# Sequence Variants of a Minibinder Against an Adhesion G-Protein Coupled Receptor V1-like Protein from Haliotis

The target was an adhesion G-protein coupled receptor V1-like protein from Haliotis; the sequence used may be one domain of it.

Target sequence: MKATCVCILAAIIAIKADQAEGNRESVFIHFERYAVNEGDPGAVARVRVDRVGLANRRTTVSYSLLEDTATAGDDFDGIPGTVTFEADERTQYIRIPIFDDSELESNEMFEVRLDHTDNGSLGETRQVAVYIMDDELKAYLQANQR

Starting binder sequence: SKQMLRMMIAMVEEMIEMVEEMIEALREKRRTGEYEISPPALIVLRFLIMLIKQKNPGFNEHQIIEMALFFLKDLKEDLKEFLEYLKEEAAQ

Structure prediction before any mutation:
Amino acid sequence: MKATCVCILAAIIAIKADQAEGNRESVFIHFERYAVNEGDPGAVARVRVDRVGLANRRTTVSYSLLEDTATAGDDFDGIPGTVTFEADERTQYIRIPIFDDSELESNEMFEVRLDHTDNGSLGETRQVAVYIMDDELKAYLQANQR
Amino acid sequence: SKQMLRMMIAMVEEMIEMVEEMIEALREKRRTGEYEISPPALIVLRFLIMLIKQKNPGFNEHQIIEMALFFLKDLKEDLKEFLEYLKEEAAQ
């Protein structure tokens, strides 16, 4: 039973793999978490988005930004948007402005979620945390290490 | 015959279990770097990974895992549809 199942499944995989490049792609976020420092002027979180499989079409992927401890409008630009892969492109970036403030806060977090792709499907890495690091706290701690 | 259908159902159920095992192994490898998998499922998983690497020589480990998961989840759905067909035939 098991040996027969192995052979059959391997044959199915070989046939299916030969066909999969025809129509299918999967779009996903490259890293499972991100971090950005808020203290730098013009800080931007850059969330890399990849696609695998068939990449010969223009593909548009929509995303949302989800509040957690970070607040949209106060800590980051929370406007949902899209990224577009041109034909044969396999990498794109979601760019999220981080708002510089002078308040000493705990590290804050929001999430990026891929919502829809107009071709194929979304992968399993489709919602990730972005941590906003507080450089003012780092500077305070370094100044007081003496 | 109904005996043949019962054998086919058992085989498809076994294949679905192997695919589920491969999916879980990939998720665990991504999460912890380690995984446990039965030898039959490992043989099939290694074959799939080989095919992905041959067609995509520039892929890093994360890309390989995501493509393998995409493929296996689609395969699992195809096997489940076939399983339902066989069960309907066996019920007639």

All structures and all effects on binding reported here were computed, not measured: each effect was inferred from how a structure prediction model judged the modelled interface.

## 1. Glu14→Val

The first mutation replaced Glu14, in helix 1 of the binder, with valine. In the starting design, Glu14 lay against Lys2 and Cys5 of the target's N-terminal helix and formed a salt bridge with Lys2.

When Glu14→Val was applied, predicted binding persisted essentially unchanged, and the starting design remained the running best. Val14 kept the contact with target Cys5 but, having no charge, lost the salt bridge. Elsewhere, binder Pro40 came into contact with target Lys2. The likely reading is that the salt bridge contributed little to the prediction, or that the retained nonpolar contact made up for its loss.

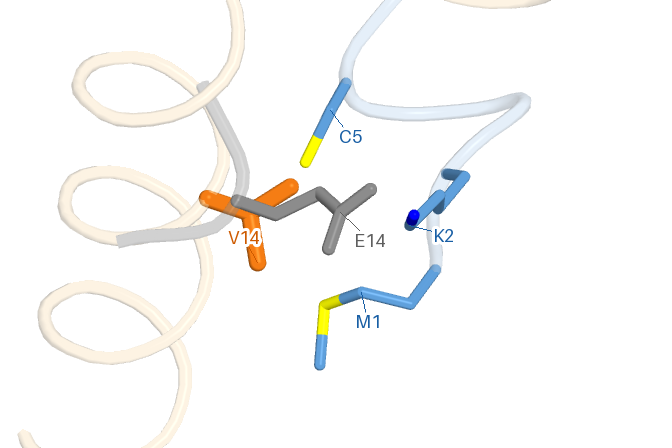
Close-up of Glu14→Val with target residues Met1, Lys2 and Cys5; the old side chain is gray, the new one orange and the target's residues blue. In every panel, a dashed line is a polar contact in that particular model; a bond that most other predictions lack is treated as absent in the text.

## 2. Val44→Pro

The second variant carried proline in place of Val44, near the start of the binder's helix 2. Val44 had been in contact with Val6 and Leu9, two nonpolar residues of the target helix.

Probably, Val44→Pro left the binder holding the target about as tightly as before, so the mutation was not carried forward. Pro44 still touched target Leu9 but no longer Val6, which binder Ile43 now contacted instead. Binder Pro40 gained a contact with target Lys2, while binder Leu75 lost one with Ile13. Proline is also nonpolar, and neighboring residues appear to have covered most of what it gave up. Proline often disturbs helices, however, and a neutral binding prediction does not show that the binder would fold equally well.

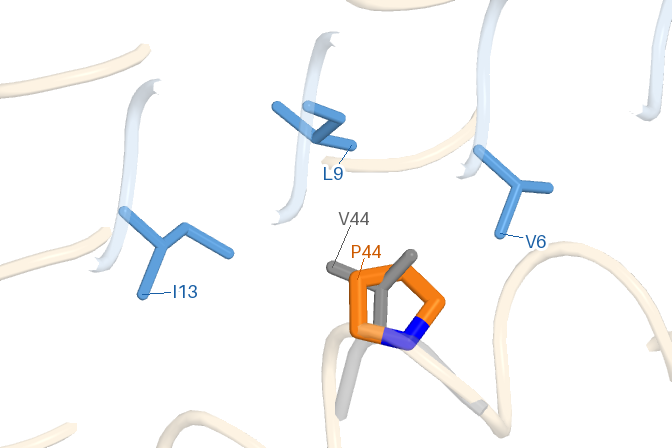
Close-up of Val44→Pro with target residues Val6, Leu9 and Ile13.

## 3. Glu14→Leu

The third variant returned to position 14, this time with leucine. The residue replaced was again the original Glu14, with its contacts to target Lys2 and Cys5 and its salt bridge to Lys2.

The Glu14→Leu variant showed unchanged predicted binding, to within a small margin, and the starting design stayed the running best. Leu14 touched Met1, Lys2 and Cys5 of the target, one residue more than glutamate had reached, while binder Asp74 lost its packing against Lys16. As with valine, a nonpolar side chain seems able to stand in for the charged one here: the wider nonpolar contact and the lost salt bridge may roughly have cancelled.

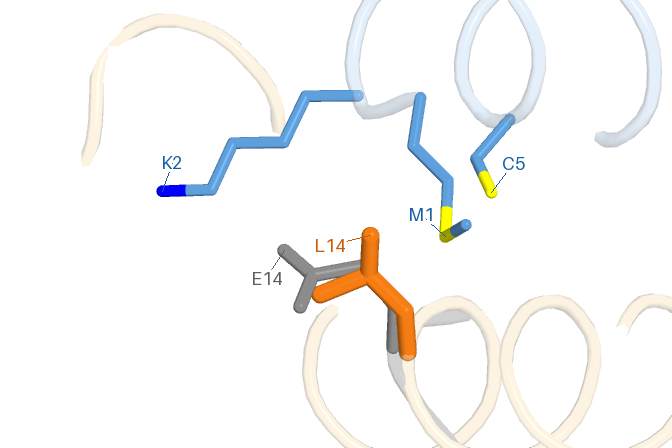
Close-up of Glu14→Leu with target residues Met1, Lys2 and Cys5.

## 4. Phe59→Tyr and Met67→Tyr

Two mutations were made together, each introducing a tyrosine. Phe59, in the loop before the binder's helix 3, rested on Val52 in a strand of the target. Met67, within helix 3, lay against the same Val52 and the adjacent loop residue Gly53.

When the pair was introduced into the running best, predicted binding to the target improved, and the double mutant became the new running best. Tyr59 kept the contact with target Val52 and added a hydrogen bond to the backbone of Gly53. Tyr67 touched the same two target residues as methionine had. The added hydrogen bond is a plausible source of the gain, since tyrosine has a hydroxyl group that phenylalanine lacks, but the two mutations were not separated and the credit must be shared.

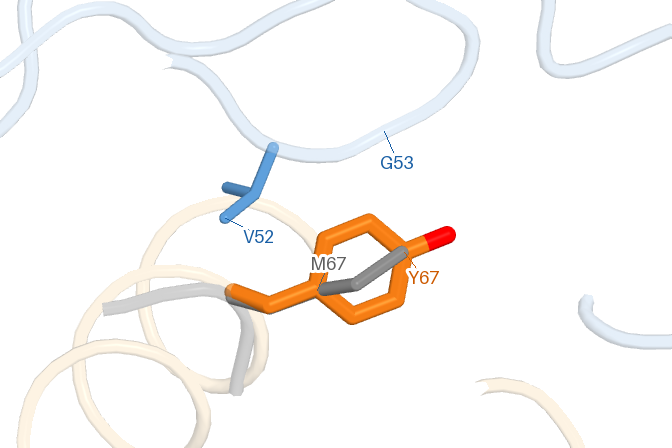
Close-up of Met67→Tyr with target residues Val52 and Gly53.

## 5. Arg30→Lys and Tyr67→Lys

The next variant placed lysine at two positions. Arg30, near the end of helix 1, formed a salt bridge with target Glu124 and touched target Glu32. Tyr67, newly acquired, lay against target Val52 and Gly53.

Predicted binding went down with these two mutations, and neither was kept. Lys30 exchanged partners, forming a salt bridge with target Glu32 and a hydrogen bond to Thr125. Lys67 made a hydrogen bond to the backbone of target Gly22 and still touched Val52, but not Gly53. Binder Lys55 gained a salt bridge with target Asp18 and His62 a contact with Phe28, while Phe70 lost its contact with Glu25. One possible reason is that a charged, flexible lysine suits the nonpolar Val52 less well than an aromatic ring, although this variant alone cannot say which mutation was responsible.

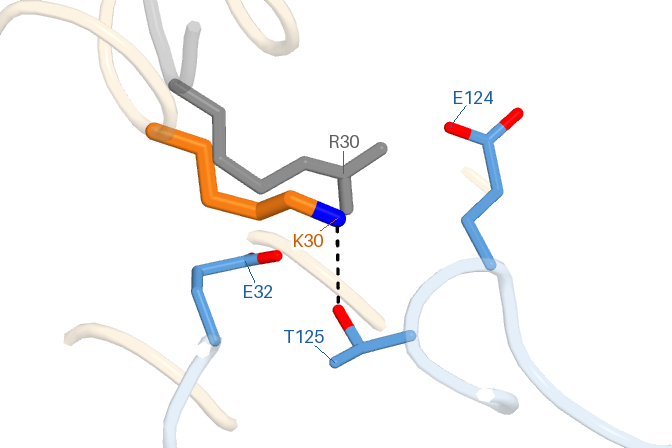
Close-up of Arg30→Lys with target residues Glu32, Glu124 and Thr125.

## 6. Glu66→Arg and Phe71→His

Both mutations in this variant fell in helix 3. Glu66 touched target Phe28 and Gly123 and formed hydrogen bonds with the backbone of Glu124 and with both the backbone and side chain of Thr125. Phe71 sat against Ile13, Lys16 and Ala17 of the target helix.

Carrying both mutations, the binder was expected to attach to the target far less firmly, and the running best was retained. Neither Arg66 nor His71 could be placed reliably in the model, so no replacement contacts can be described. Arginine reverses the charge at position 66, and histidine is more polar than the phenylalanine it replaced beside Ile13 and Ala17. Either change could have been harmful; the variant does not separate them.

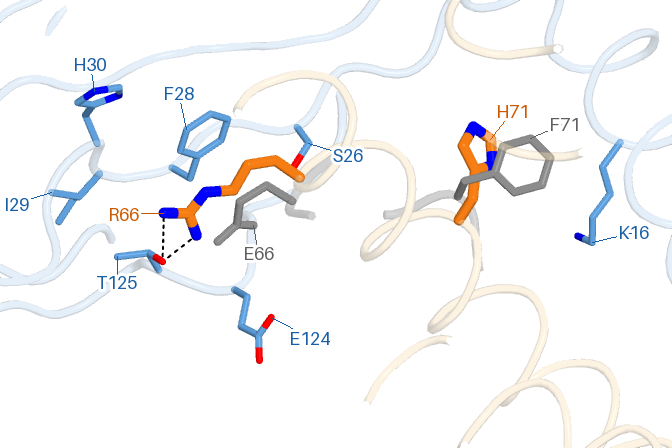
Close-up of Glu66→Arg and Phe71→His with target residues Lys16, Ser26, Phe28, Ile29, His30, Glu124 and Thr125.

## 7. Met18→Ile

This mutation exchanged one nonpolar residue for another in helix 1. In the running best, Met18 reached Cys5, Val6 and Leu9 of the target helix.

When Met18→Ile was applied, the predicted strength of binding stayed about the same, and methionine was kept. Ile18 touched only target Leu9, a narrower contact consistent with its shorter side chain. Binder His62 meanwhile gained a contact with target Phe28. The nonpolar character of the position was preserved, which may be why losing two contacts cost so little.

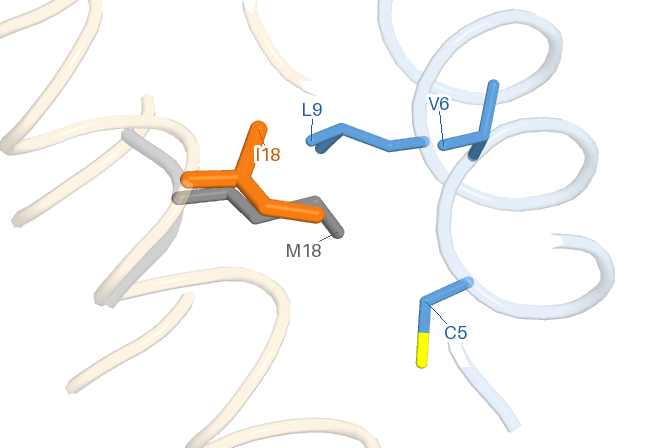
Close-up of Met18→Ile with target residues Cys5, Val6 and Leu9.

## 8. Arg30→Lys

Here the lysine at position 30 was tested by itself, with Tyr67 left in place. Arg30 again began with its salt bridge to target Glu124 and its contact with Glu32.

Probably, Arg30→Lys left the binder gripping the target about as tightly as before, and the running best did not change. Lys30 made the same new contacts as in the earlier double mutant, a salt bridge with target Glu32 and a hydrogen bond to Thr125, and binder Glu66 gained a contact with Glu124. Keeping a positive charge near two acidic target residues probably explains the tolerance. Because this mutation alone was nearly neutral, the decline of the earlier pair points to Tyr67→Lys, or to the two acting in combination.

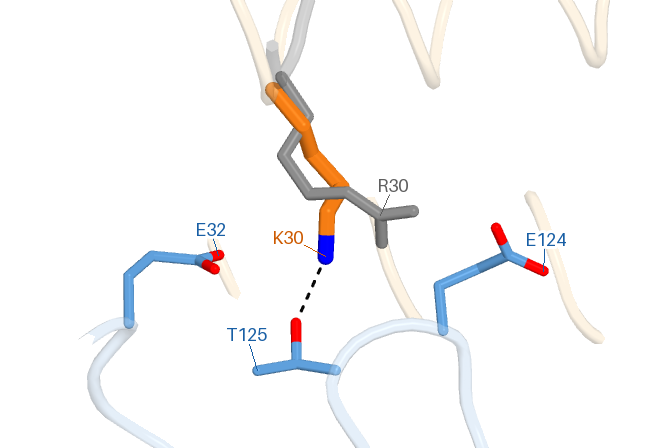
Close-up of Arg30→Lys with target residues Glu32, Glu124 and Thr125.

## 9. Leu79→Tyr

Leu79 lies toward the C-terminal end of the binder, in helix 3. It had only a marginal contact with Leu9 of the target helix, and the mutation replaced it with the larger tyrosine.

The Leu79→Tyr variant showed poorer predicted binding and was set aside. Tyr79 did gain a contact with target Ile12. Binder Leu51 also picked up Ala14, and His62 picked up Phe28. By contacts alone this interface looks richer, so they do not explain the decline. The result is a useful caution that added contact does not guarantee a better prediction.

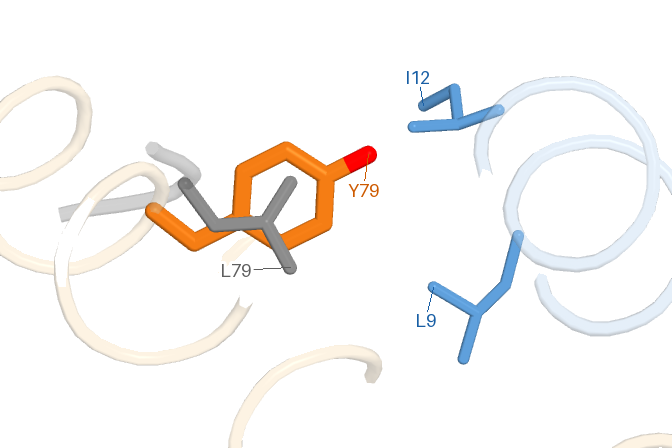
Close-up of Leu79→Tyr with target residues Leu9 and Ile12.

## 10. Arg30→Met and Glu66→Leu

This variant replaced two charged binder residues with nonpolar ones. Arg30 held its salt bridge to target Glu124 and touched Glu32. Glu66 contacted Phe28 and Gly123 and made its hydrogen bonds to Glu124 and Thr125.

When the two mutations were introduced into the running best, predicted binding declined sharply, and both were dropped. Met30 had only a faint contact with target Thr125, and Leu66 retained Phe28 alone. Binder His62 lost its hydrogen bond to the backbone of target His30, and Phe70 lost Glu25. Neither new side chain can form a salt bridge or hydrogen bond to replace those that disappeared, which probably contributed, though the share owed to each mutation is unknown.

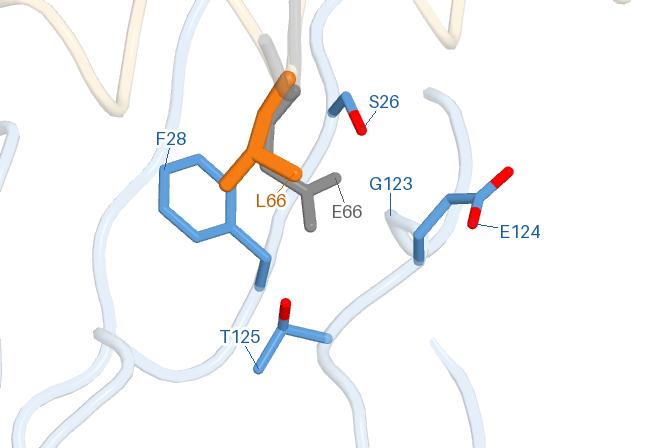
Close-up of Glu66→Leu with target residues Ser26, Phe28, Gly123, Glu124 and Thr125.

## 11. Met22→His and Leu75→Phe

One mutation here was in helix 1 and the other in helix 3. Met22 scarcely reached target Leu9, whereas Leu75 lay against Ile13 and Lys16.

Predicted binding fell with this pair, and the running best stood. His22 remained at the margin of Leu9. Phe75 reached further than leucine, touching Leu9, Ile12, Ile13 and Lys16 of the target, and binder Leu51 and Lys55 gained contacts with Ala14 and Asp18. Against this, binder Met11, Met15 and Met18 all lost contact with target Cys5. The bulk of phenylalanine may have disturbed how helix 1 met the target, but this is tentative and the two mutations were not tested apart.

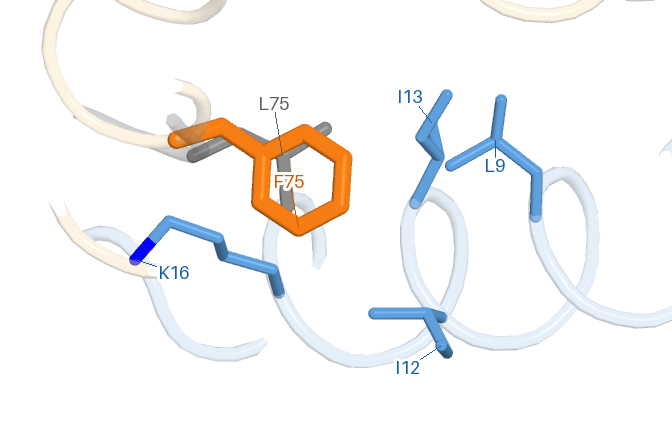
Close-up of Leu75→Phe with target residues Leu9, Ile12, Ile13 and Lys16.

## 12. Tyr59→Glu

This single mutation put an acidic residue at loop position 59. Tyr59 had been resting on target Val52, with a hydrogen bond to the backbone of Gly53.

Carrying Tyr59→Glu, the binder was predicted to attach to the target less firmly, so tyrosine was retained. Glu59 held no stable contact with the target. Nearby, binder Gln63 lost Val52 and Tyr67 lost Gly53, although His62 gained a hydrogen bond to the backbone of Ile29. A negatively charged side chain is a poor match for nonpolar Val52, which probably accounts for at least part of the decline.

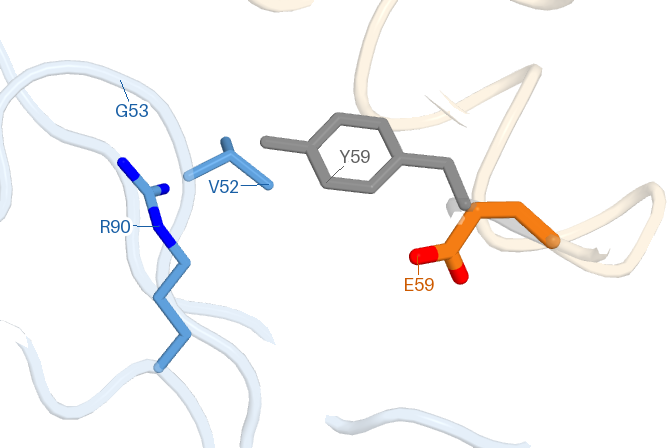
Close-up of Tyr59→Glu with target residues Val52, Gly53 and Arg90.

## 13. Phe70→Met

Phe70, in helix 3 of the binder, lay against Arg24, Glu25 and Ser26, where a target loop leads into a strand. The mutation replaced its aromatic ring with the flexible side chain of methionine.

When Phe70→Met was applied, binding to the target was predicted to strengthen, and the variant became the new running best. Met70 touched the same three target residues as phenylalanine had. Elsewhere, binder His62 gained a contact with target Phe28 and Met18 lost one with Cys5. These small shifts do not clearly explain the gain. What can be said is that an aromatic ring was not needed at this position.

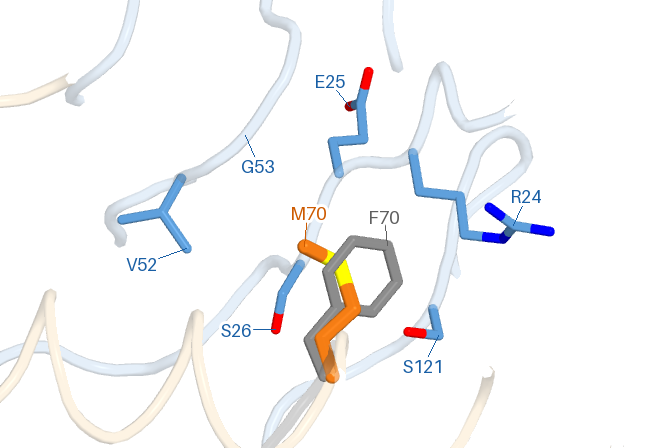
Close-up of Phe70→Met with target residues Arg24, Glu25, Ser26, Val52, Gly53 and Ser121.

## 14. Glu66→Tyr

Position 66 was now changed on its own, from glutamate to tyrosine. Glu66 still touched target Phe28 and Gly123 and held its hydrogen bonds to the backbone of Glu124 and to the backbone and side chain of Thr125.

Probably, Glu66→Tyr left the binder holding the target much less tightly, and glutamate was kept. Tyr66 touched Phe28, Val52 and Gly123 and preserved the hydrogen bond to the backbone of Glu124, but those to Thr125 were gone. Binder His62 also lost hydrogen bonds, to the backbone of His30 and to Thr125. Extra packing did not make up for the lost polar contacts, which suggests that the smaller, negatively charged glutamate suits this spot.

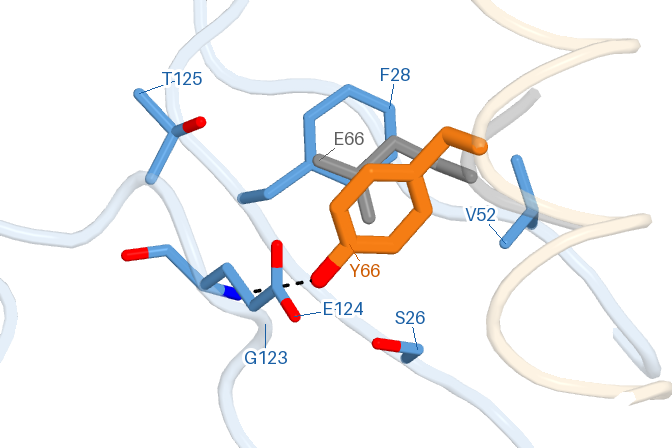
Close-up of Glu66→Tyr with target residues Ser26, Phe28, Val52, Gly123, Glu124 and Thr125.

## 15. His62→Gln

His62, near the start of helix 3, touched target Phe28, His30 and Thr125. It also formed hydrogen bonds to the backbone of His30 and to Thr125. The mutation exchanged it for glutamine, which is polar but not aromatic.

The His62→Gln variant showed better predicted binding and became the running best. Gln62 contacted Phe28, His30 and Phe31 of the target. It formed hydrogen bonds to the backbone of Ile29 and Phe31, and to His30 and Thr125. The broader set of hydrogen bonds along this strand and loop edge is a reasonable explanation, since glutamine's amide is well suited to such contacts.

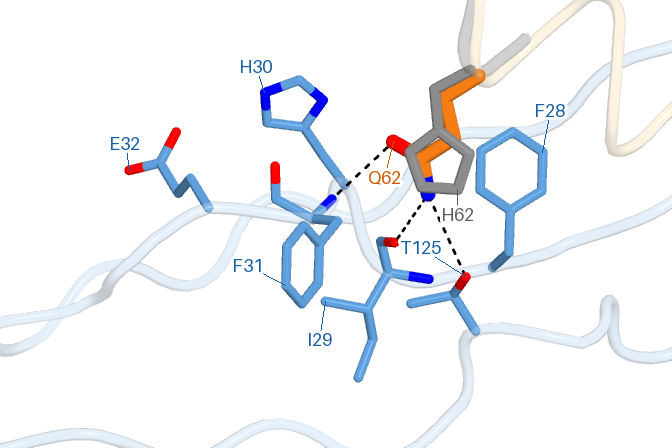
Close-up of His62→Gln with target residues Phe28, Ile29, His30, Phe31, Glu32 and Thr125.

## 16. Glu14→Ala and Tyr67→Asn

This variant shortened two side chains. Glu14 was still paired with target Lys2 and touching Cys5. Tyr67 lay against Val52 and Gly53 and, in the current model, also formed a hydrogen bond to target Glu21.

When both mutations were introduced into the running best, predicted binding declined steeply, and neither was carried forward. Ala14 had only slight contact with Cys5, and Asn67 kept Val52 but lost Gly53 and Glu21. Binder Gln62 lost its contact with Phe28 and its hydrogen bond to the backbone of Ile29, despite new polar contacts made by Arg30, Gln63 and Glu66. Asparagine is smaller than tyrosine and has no aromatic ring, a likely handicap beside Val52, but alanine at position 14 was never tested alone and may have contributed.

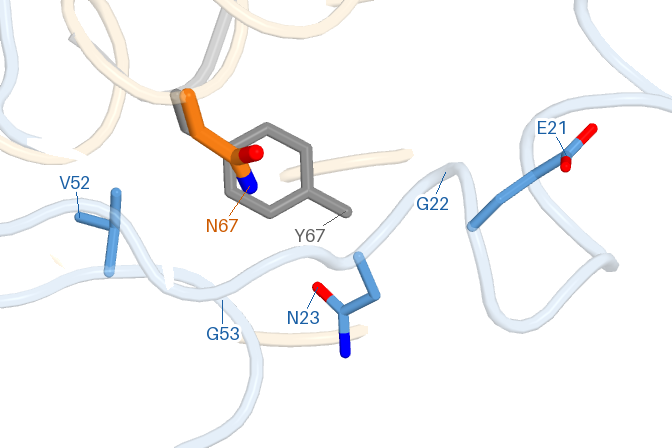
Close-up of Tyr67→Asn with target residues Glu21, Gly22, Asn23, Val52 and Gly53.

## 17. Tyr59→Met

The loop tyrosine was next replaced with methionine. Tyr59 was in contact with target Val52 and formed hydrogen bonds to the backbone of Gly53 and to Arg90.

With Tyr59→Met, predicted binding went down by a large margin, and tyrosine stayed. Met59 still touched Val52, but both hydrogen bonds were lost. Binder Gln63 gained one to target Asp50, whereas Gln62 lost its contact with Phe28 and its hydrogen bonds to His30 and the backbone of Ile29. Methionine can supply nonpolar contact but not the hydroxyl group of tyrosine, so the polar part of the residue probably matters here.

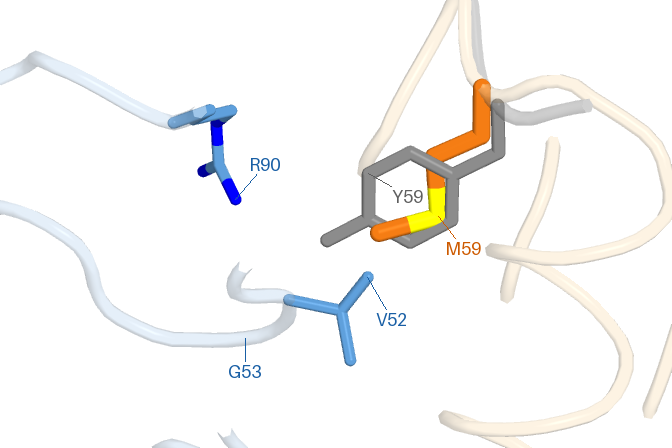
Close-up of Tyr59→Met with target residues Val52, Gly53 and Arg90.

## 18. Leu51→Ile

Leu51, in helix 2 of the binder, made only slight contact with Ile13, Ala14 and Ala17 of the target helix. The mutation to isoleucine altered the shape of the side chain but not its nonpolar character.

Carrying Leu51→Ile, the binder was expected to attach to the target with about equal firmness, and leucine was retained. Ile51 made the same slight contacts. A conservative exchange at the margin of the interface would be expected to change little.

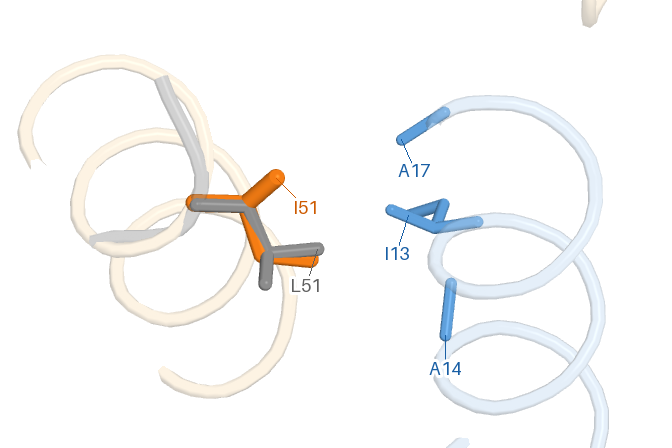
Close-up of Leu51→Ile with target residues Ile13, Ala14 and Ala17.

## Overall best design

The best design was the His62→Gln variant, which combined Phe59→Tyr, Met67→Tyr, Phe70→Met and His62→Gln. It was predicted to bind far better than the starting design.

Final binder sequence: SKQMLRMMIAMVEEMIEMVEEMIEALREKRRTGEYEISPPALIVLRFLIMLIKQKNPGYNEQQIIEYALMFLKDLKEDLKEFLEYLKEEAAQ

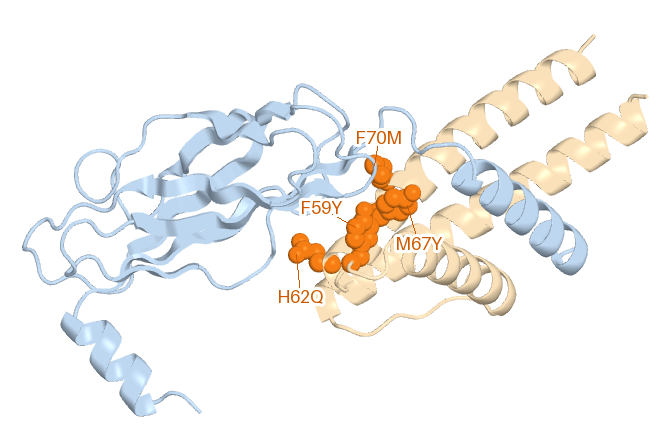
The whole final complex, with the target in pale blue, the binder in pale orange and the side chains that differ from the start shown as orange spheres.

## What this target wants from a binder

The predictions favor a binder that does two things: cover the nonpolar face of the target's N-terminal helix, and make specific polar contacts with the strands and loops beside it. The second region proved the more sensitive.

At position 59, tyrosine is favored, since it joins contact with target Val52 to hydrogen bonding; glutamate and methionine both fared worse. Tyrosine also looks best at position 67, where lysine and asparagine appeared only in weaker pairs, although lysine at position 30 was nearly neutral by itself. Position 62 favors glutamine, whose hydrogen bonds run along target residues 29 to 31 and Thr125. Position 66 should stay glutamate: tyrosine alone was strongly unfavorable, and arginine and leucine occurred in pairs that fared just as badly. Methionine is preferred over phenylalanine at position 70, for reasons the contacts leave open.

Against the target helix, nonpolar side chains suit binder positions 18, 44 and 51, where modest exchanges changed little. Position 14 accepted valine or leucine in place of glutamate. A positive charge at position 30 suits target Glu32 and Glu124, and lysine served about as well as arginine.

The predictions advise against trading the hydrogen bonds near Gly53 and Thr125 for nonpolar contact alone, and against placing charge beside Val52. They also give no support to enlarging side chains at the helix-facing positions 75 and 79 merely to gain contact, though the evidence at 75 comes from a pair.